# Fitting a nanobody to a phage tail protein

How does a binder grip a surface that water already serves well? This site on a phage tail protein mixes glutamates, exposed loop backbone and a small nonpolar patch on a helix. Any polar group that the binder buries gives up water and needs something in return.

Target: MTLVGFKKMTIGIFDETGKIPAANQFVIEGKQDKGATVSAEITGLSKEPSKVYGSDIAYYVSQKGTGDVSVNFGLLDLPEEVNDKILGYATNESKISFLGKDTEPPYCAVLLESSDLSGESAMLAVFKGRFSRESINLNTLTNDAFEPDAEEYVFAAVASDADGEANGQSVAKYIGKEESSIAELKGLVFPAGE

Starting nanobody: EVQLLESGGGEVQPGGSLRLSCAASGFTVSKYTMSWYRQAPGKQREWVSTILSMGNLLYAESVKGRFTISRDNAKNTLYLQMSSLRAEDTAVYYCATKDPSKPSSSGPGGEDYWGQGTLVTVKP

The predicted pose of the binder on its target:
Amino acid sequence: MTLVGFKKMTIGIFDETGKIPAANQFVIEGKQDKGATVSAEITGLSKEPSKVYGSDIAYYVSQKGTGDVSVNFGLLDLPEEVNDKILGYATNESKISFLGKDTEPPYCAVLLESSDLSGESAMLAVFKGRFSRESINLNTLTNDAFEPDAEEYVFAAVASDADGEANGQSVAKYIGKEESSIAELKGLVFPAGE
Amino acid sequence: EVQLLESGGGEVQPGGSLRLSCAASGFTVSKYTMSWYRQAPGKQREWVSTILSMGNLLYAESVKGRFTISRDNAKNTLYLQMSSLRAEDTAVYYCATKDPSKPSSSGPGGEDYWGQGTLVTVKP
Repeated sequence: MTLVGFKKMTIGIFDETGKIPAANQFVIEGKQDKGATVSAEITGLSKEPSKVYGSDIAYYVSQKGTGDVSVNFGLLDLPEEVNDKILGYATNESKISFLGKDTEPPYCAVLLESSDLSGESAMLAVFKGRFSRESINLNTLTNDAFEPDAEEYVFAAVASDADGEANGQSVAKYIGKEESSIAELKGLVFPAGE
Repeated sequence: EVQLLESGGGEVQPGGSLRLSCAASGFTVSKYTMSWYRQAPGKQREWVSTILSMGNLLYAESVKGRFTISRDNAKNTLYLQMSSLRAEDTAVYYCATKDPSKPSSSGPGGEDYWGQGTLVTVKP
């Protein structure tokens, strides 16, 4: 599966009941253009194989499960409210945001919408994880043609503990246009309840 | 043995309302993803609505705002409340479910269990 373009990303923040109501969902519609890049790289989709040997020959190979699933996002101009919420920064009444020793990012879910090479709609979901950001770059202008870099976020995924088909899953994908499949994936990624 | 039995179909005027029922036996509706599909004469079966096992309510765009899916766990019954009915809603309506013990890979309309259907006719 070859994905081209990055149509939009939806971030959902789990509440204390394990749900993601609409008020906790944020849509980021970044497109590649002059000086703007939105990217996602997913790693850890497979475990290292384990083998059982007999007579110095690999007798059995097991590669069940995933490795440590992680997504590296390149995002440009993420709204500050969304940034602070997904990183767990505390914001006071004066809109001052703090990162300190007790900061803990909330669990989130993400849905990526893109296309394959034939133009078919493609969706990739990561059911549960936490965002982090290791650095903030501050650059002085050295010429008039400076273009801002995409900001890097790491999303460290864990397997979903939701009831139903998402239980135990880290990643899901769907390529197609069937309305029921698209709705089902969105419902699995962003559990809102009845 | 899993069985699904639809009822509540009939004739109705445009703008009218009907409630469809799907009585289930052999499993507990609250633990299964349950769906409604419909098929008009000469057309392919199309998805209408789903309630996920965890309770999320999903609707096709063509029915959103007019139809409401629900379930009654005490009666082991799935419902579809239809309102503001239009001629284009005329179809045989089916309830369907997936067996949660089986990975499903058959695509839309490939549920493991289906009812026999109930006819809804919206008069022109």

All structures and outcomes here come from computation, and none from experiment. Numbering is sequential along each chain and follows no antibody scheme.

At the start, the binder's CDR2 lies across the target's helix and the loop that follows it. Framework W47 rests on target E179, S180 and A183, while binder R71 and K98 pair with target E194 and E184, respectively. Each mutant is made from the running best.

## 1. N56→M and L58→I

In CDR2, N56 hydrogen-bonds to the backbone of target G187 and G193, and binder L58 rests on target A183. Where does a mutant with methionine and isoleucine in their places rank?

Prediction: Below the starting design. No reliable pose emerges. Methionine cannot replace the amide's hydrogen bonds, but either substitution could be responsible.

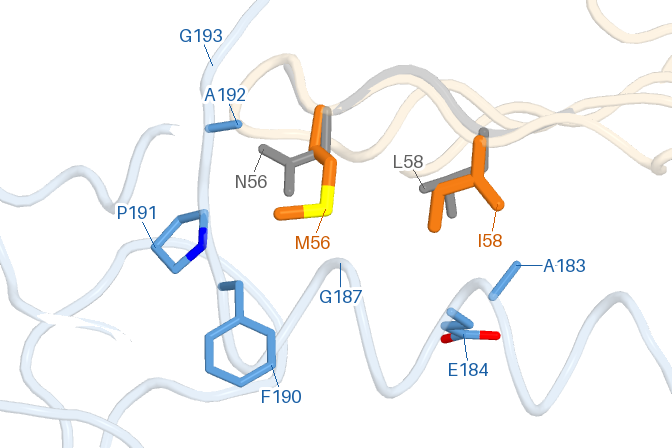
N56→M and L58→I laid onto the earlier pose near target A183, G187 and G193, with old side chains gray, new ones orange and target residues blue. Throughout, dashed lines are the polar contacts of just the one model drawn; the text goes by what most predictions agree on, which may be fewer bonds.

## 2. N56→Y

Binder N56 also fits against target G187 and P191. Should we worry about putting tyrosine there?

Prediction: Yes, binding is expected to worsen. The mutant's placement is uncertain; perhaps the ring is too large to sit so near the target's backbone.

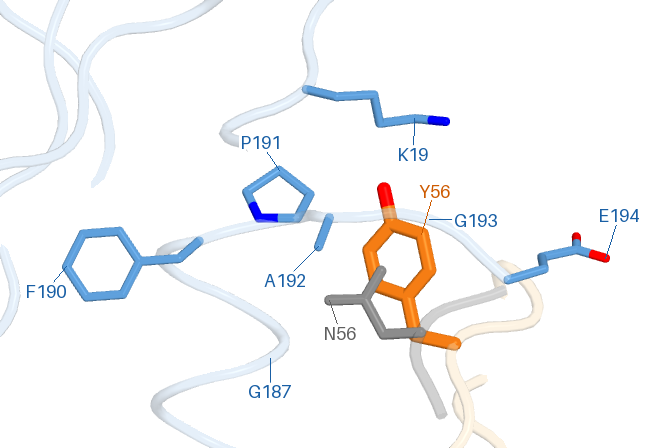
N56→Y beside target K19, G187 and F190 through E194.

## 3. L52→E

L52, in CDR2, covers target G187 and L188. Which way does binding move with glutamate?

Prediction: Downward. The complex cannot be modelled with confidence, but a carboxylate probably suits neither this nonpolar patch nor nearby target E184.

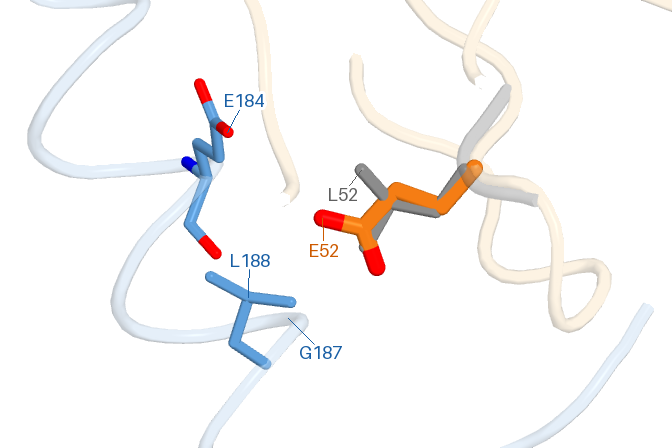
L52→E laid onto the earlier pose, with target E184, G187 and L188.

## 4. G55→I

G55, in CDR2, only grazes target G193 and E194. Does isoleucine here impair binding?

Prediction: Yes, computed binding weakens. No dependable pose shows why. The loop may need glycine's small size or its backbone freedom.

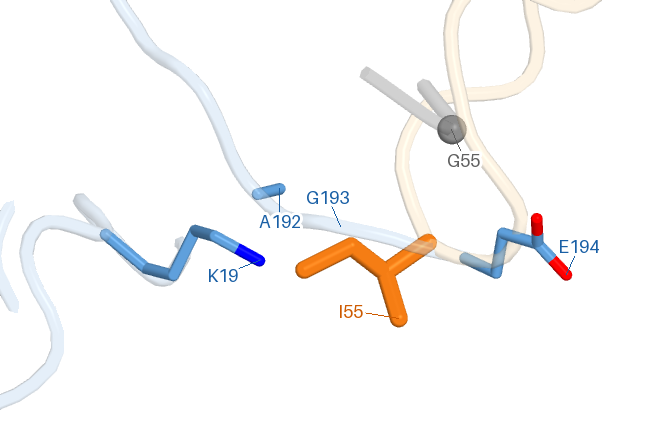
G55→I laid onto the earlier pose, near target A192, G193 and E194.

## 5. K98→R

K98, in CDR3, forms a salt bridge with target E184. How does the arginine mutant rank against the running best?

Prediction: Far above it, and R98 is carried forward. Arginine bridges both target E165 and E184, probably because its broad guanidinium group offers hydrogen bonds in several directions. Binder L52 now also meets target E184, and binder P100 shifts from target E178 to E165. Binder E61 no longer holds its charge close to target E179.

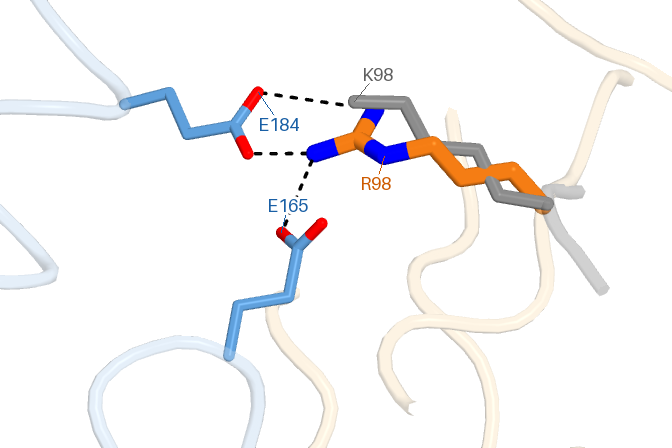
K98→R with target E165 and E184.

## 6. R98→Y

Binder R98 now pairs with target E165 and E184. Is tyrosine in its place cause for concern?

Prediction: Yes, binding is expected to be far worse. The pose is doubtful, but a neutral ring cannot form salt bridges, which likely explains the loss.

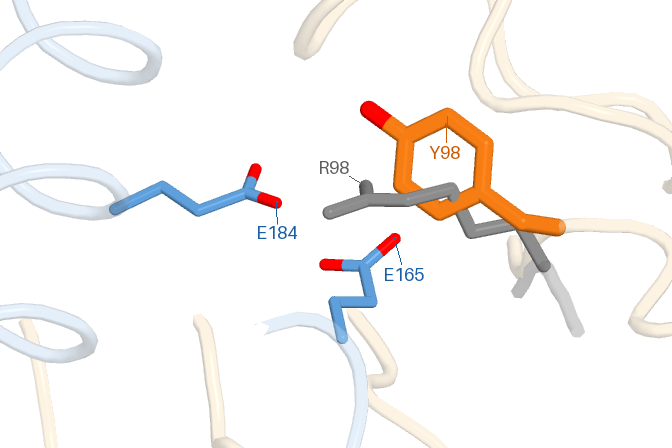
R98→Y with target E165 and E184.

## 7. D99→K

Next along CDR3, D99 makes no lasting contact with the target. Where does binding go when lysine reverses its charge?

Prediction: Essentially nowhere, and the running best keeps D99. Lysine finds no steady partner either, and binder P100 loses its contact with target E165. Positive charge seems to need a partner within reach to be useful.

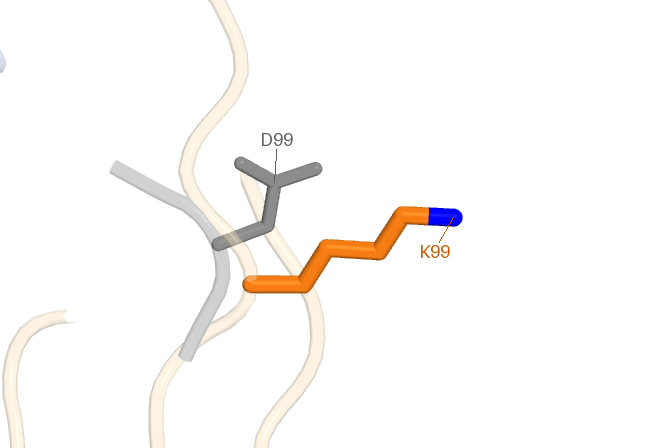
D99→K, with no target residue near enough to draw.

## 8. G55→R

Back in CDR2, G55 lightly brushes target G193 and E194. Is binding impaired by arginine?

Prediction: Yes, severely. R55 lies against target E194 without forming a salt bridge, while binder N56 loses its packing on target P191 and its bonds to the A192 and G193 backbone. As with isoleucine, a side chain here may disturb the loop's fit.

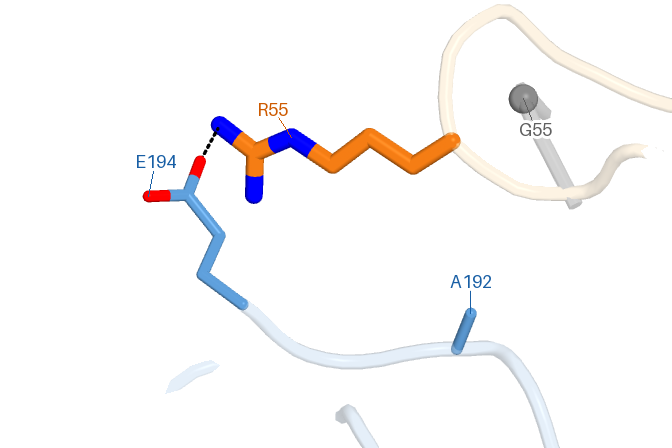
G55→R beside target A192 and E194.

## 9. T33→D and P100→R

T33 in CDR1 just reaches target E165, and P100 in CDR3 leans on it. Where does a mutant with aspartate and arginine at these positions stand?

Prediction: Far below the running best. R100 gains a salt bridge with target E165, but D33 brings negative charge near target E165 and E184, and binder L52 and N56 lose contacts. Repulsion may outweigh the new bridge, though neither substitution is tested alone.

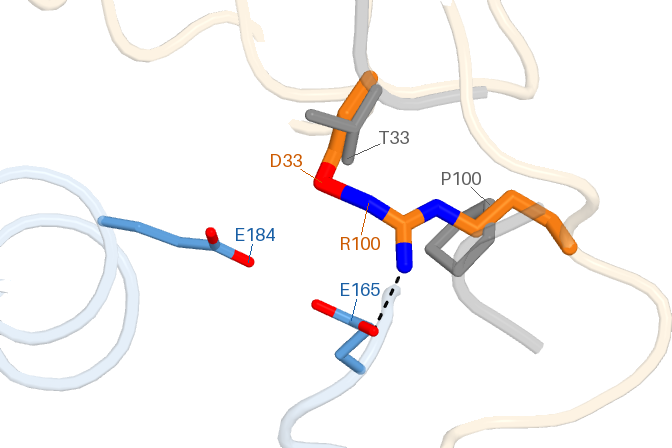
T33→D and P100→R with target E165 and E184.

## 10. M54→N

M54, in CDR2, makes a nonpolar contact with target L188. Should exchanging it for asparagine worry us?

Prediction: No, binding is expected to improve, and N54 joins the running best. It gives up that packing for a hydrogen bond to the backbone of target G187. Backbone groups near the end of a helix often lack partners, so a short amide plausibly suits this spot.

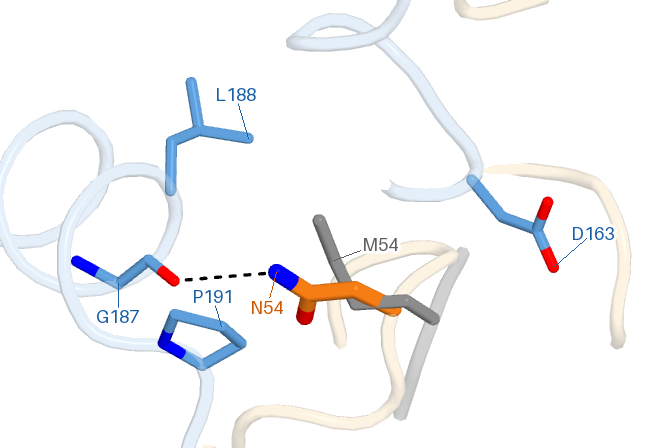
M54→N near target D163, G187, L188 and P191.

## 11. N56→T and E111→M

In the running best, N56 bonds to the backbone of target G187, F190, A192 and G193, while E111 in CDR3 has no steady partner. Which way does binding move with threonine and methionine, respectively?

Prediction: Upward, and both are carried forward. T56 keeps only the bond to target A192, M111 skims target E184, and a like-charge approach between binder E61 and target E179, which returns with N54, disappears again. Shedding an acid may help against this acidic site, but the contacts do not clearly explain the gain, and neither substitution can take sole credit.

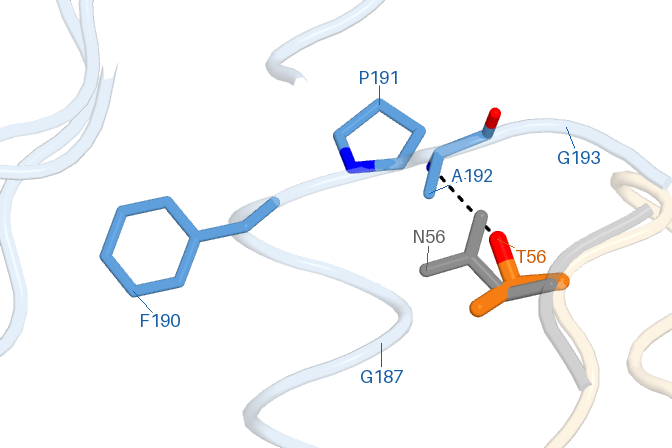
N56→T beside target G187 and F190 through G193.

## 12. L52→S

Binder L52 now spans target E184, G187 and L188. Does binding suffer with serine?

Prediction: Yes, it weakens. Serine holds no steady contact, and binder G55 loses its backbone bond with target E194. Binder S53 picks up target G164 and E165, apparently too little to replace leucine's nonpolar cover.

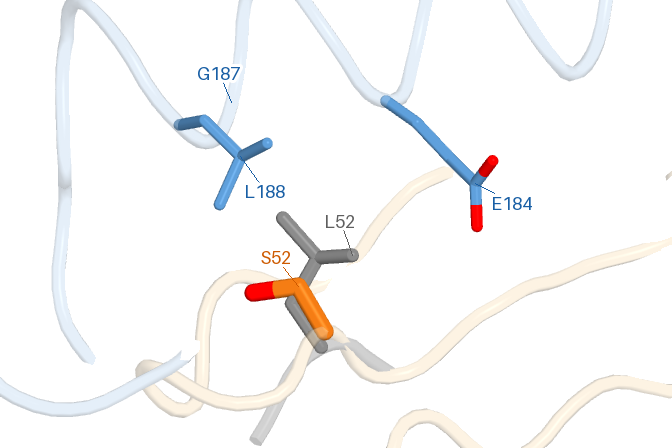
L52→S with target E184, G187 and L188.

## 13. L52→H and T56→H

Binder L52 covers that same helical patch, and binder T56 bonds to target A192. How does a mutant with histidine at both positions rank?

Prediction: Far below the running best. No trustworthy pose results. Polar rings may fit both places poorly, but their effects cannot be separated.

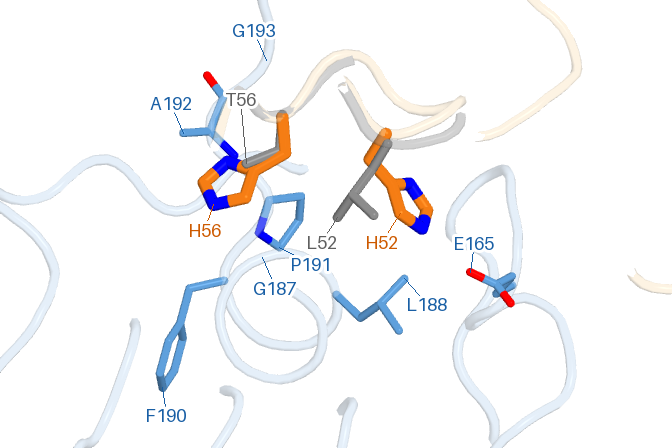
L52→H and T56→H laid onto the earlier pose, near target G187, L188 and A192.

## 14. L58→N

Binder L58 rests against target A183 and E184. Is there reason to be wary of asparagine?

Prediction: Yes, modelled binding declines. N58 still touches target A183 and even bonds to its backbone, but loses contact with E184. The new bond probably fails to repay the lost packing and the cost of taking an amide out of water.

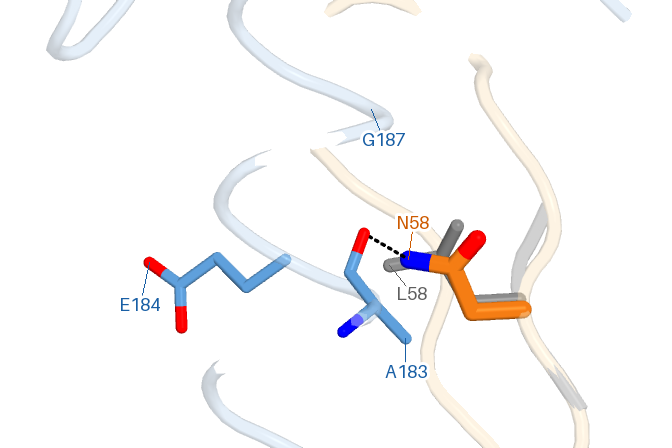
L58→N with target A183, E184 and G187.

## 15. T50→P and P100→N

T50 in CDR2 scarcely meets target E184, while P100 in CDR3 sits against target E165. Which direction does binding take with proline and asparagine in their places?

Prediction: Steeply downward. Both new residues keep the old contacts, so these offer no explanation. Adding one proline and removing another may alter the backbone's preferred shape.

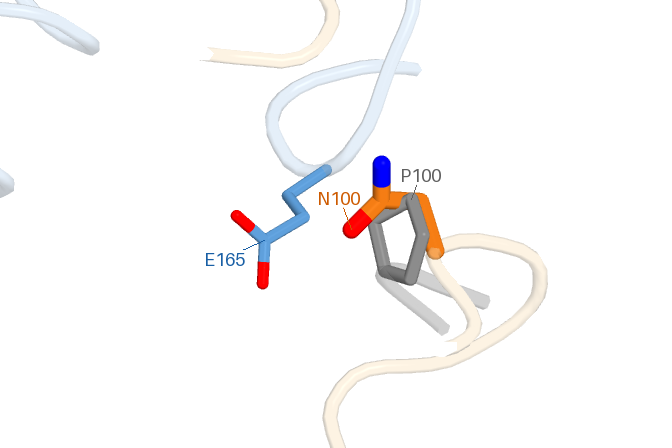
P100→N beside target E165.

## What this target wants

The overall best is mutant 11, which carries M54→N, N56→T, K98→R and E111→M. Its interface is modelled with confidence, and it is predicted to bind far better than the start.

Final nanobody: EVQLLESGGGEVQPGGSLRLSCAASGFTVSKYTMSWYRQAPGKQREWVSTILSNGTLLYAESVKGRFTISRDNAKNTLYLQMSSLRAEDTAVYYCATRDPSKPSSSGPGGMDYWGQGTLVTVKP

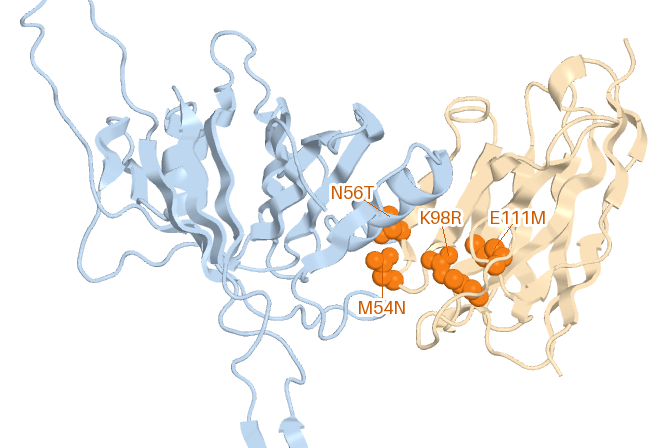
The final complex, with the target pale blue, the binder pale orange and side chains that differ from the start as orange spheres.

The predictions favor arginine at binder position 98, where it reaches both target E165 and E184, and leucines at binder positions 52 and 58 to cover the helix. Along the target's exposed backbone they favor compact binder residues: asparagine at 54, glycine at 55 and threonine at 56, the last supported only together with M111. Framework W47, E61 and R71, along with CDR2's I51, also contact the target, though no mutant tests them.

The predictions disfavor polar replacements for either leucine, bulky side chains at binder positions 55 and 56, and loss of the charge at 98. Less certainly, because the evidence comes from paired substitutions, they also disfavor an acid at 33, proline at 50 and replacing P100. An added charge or hydrogen bond is not enough on its own: its value appears to depend on where it sits and what it displaces.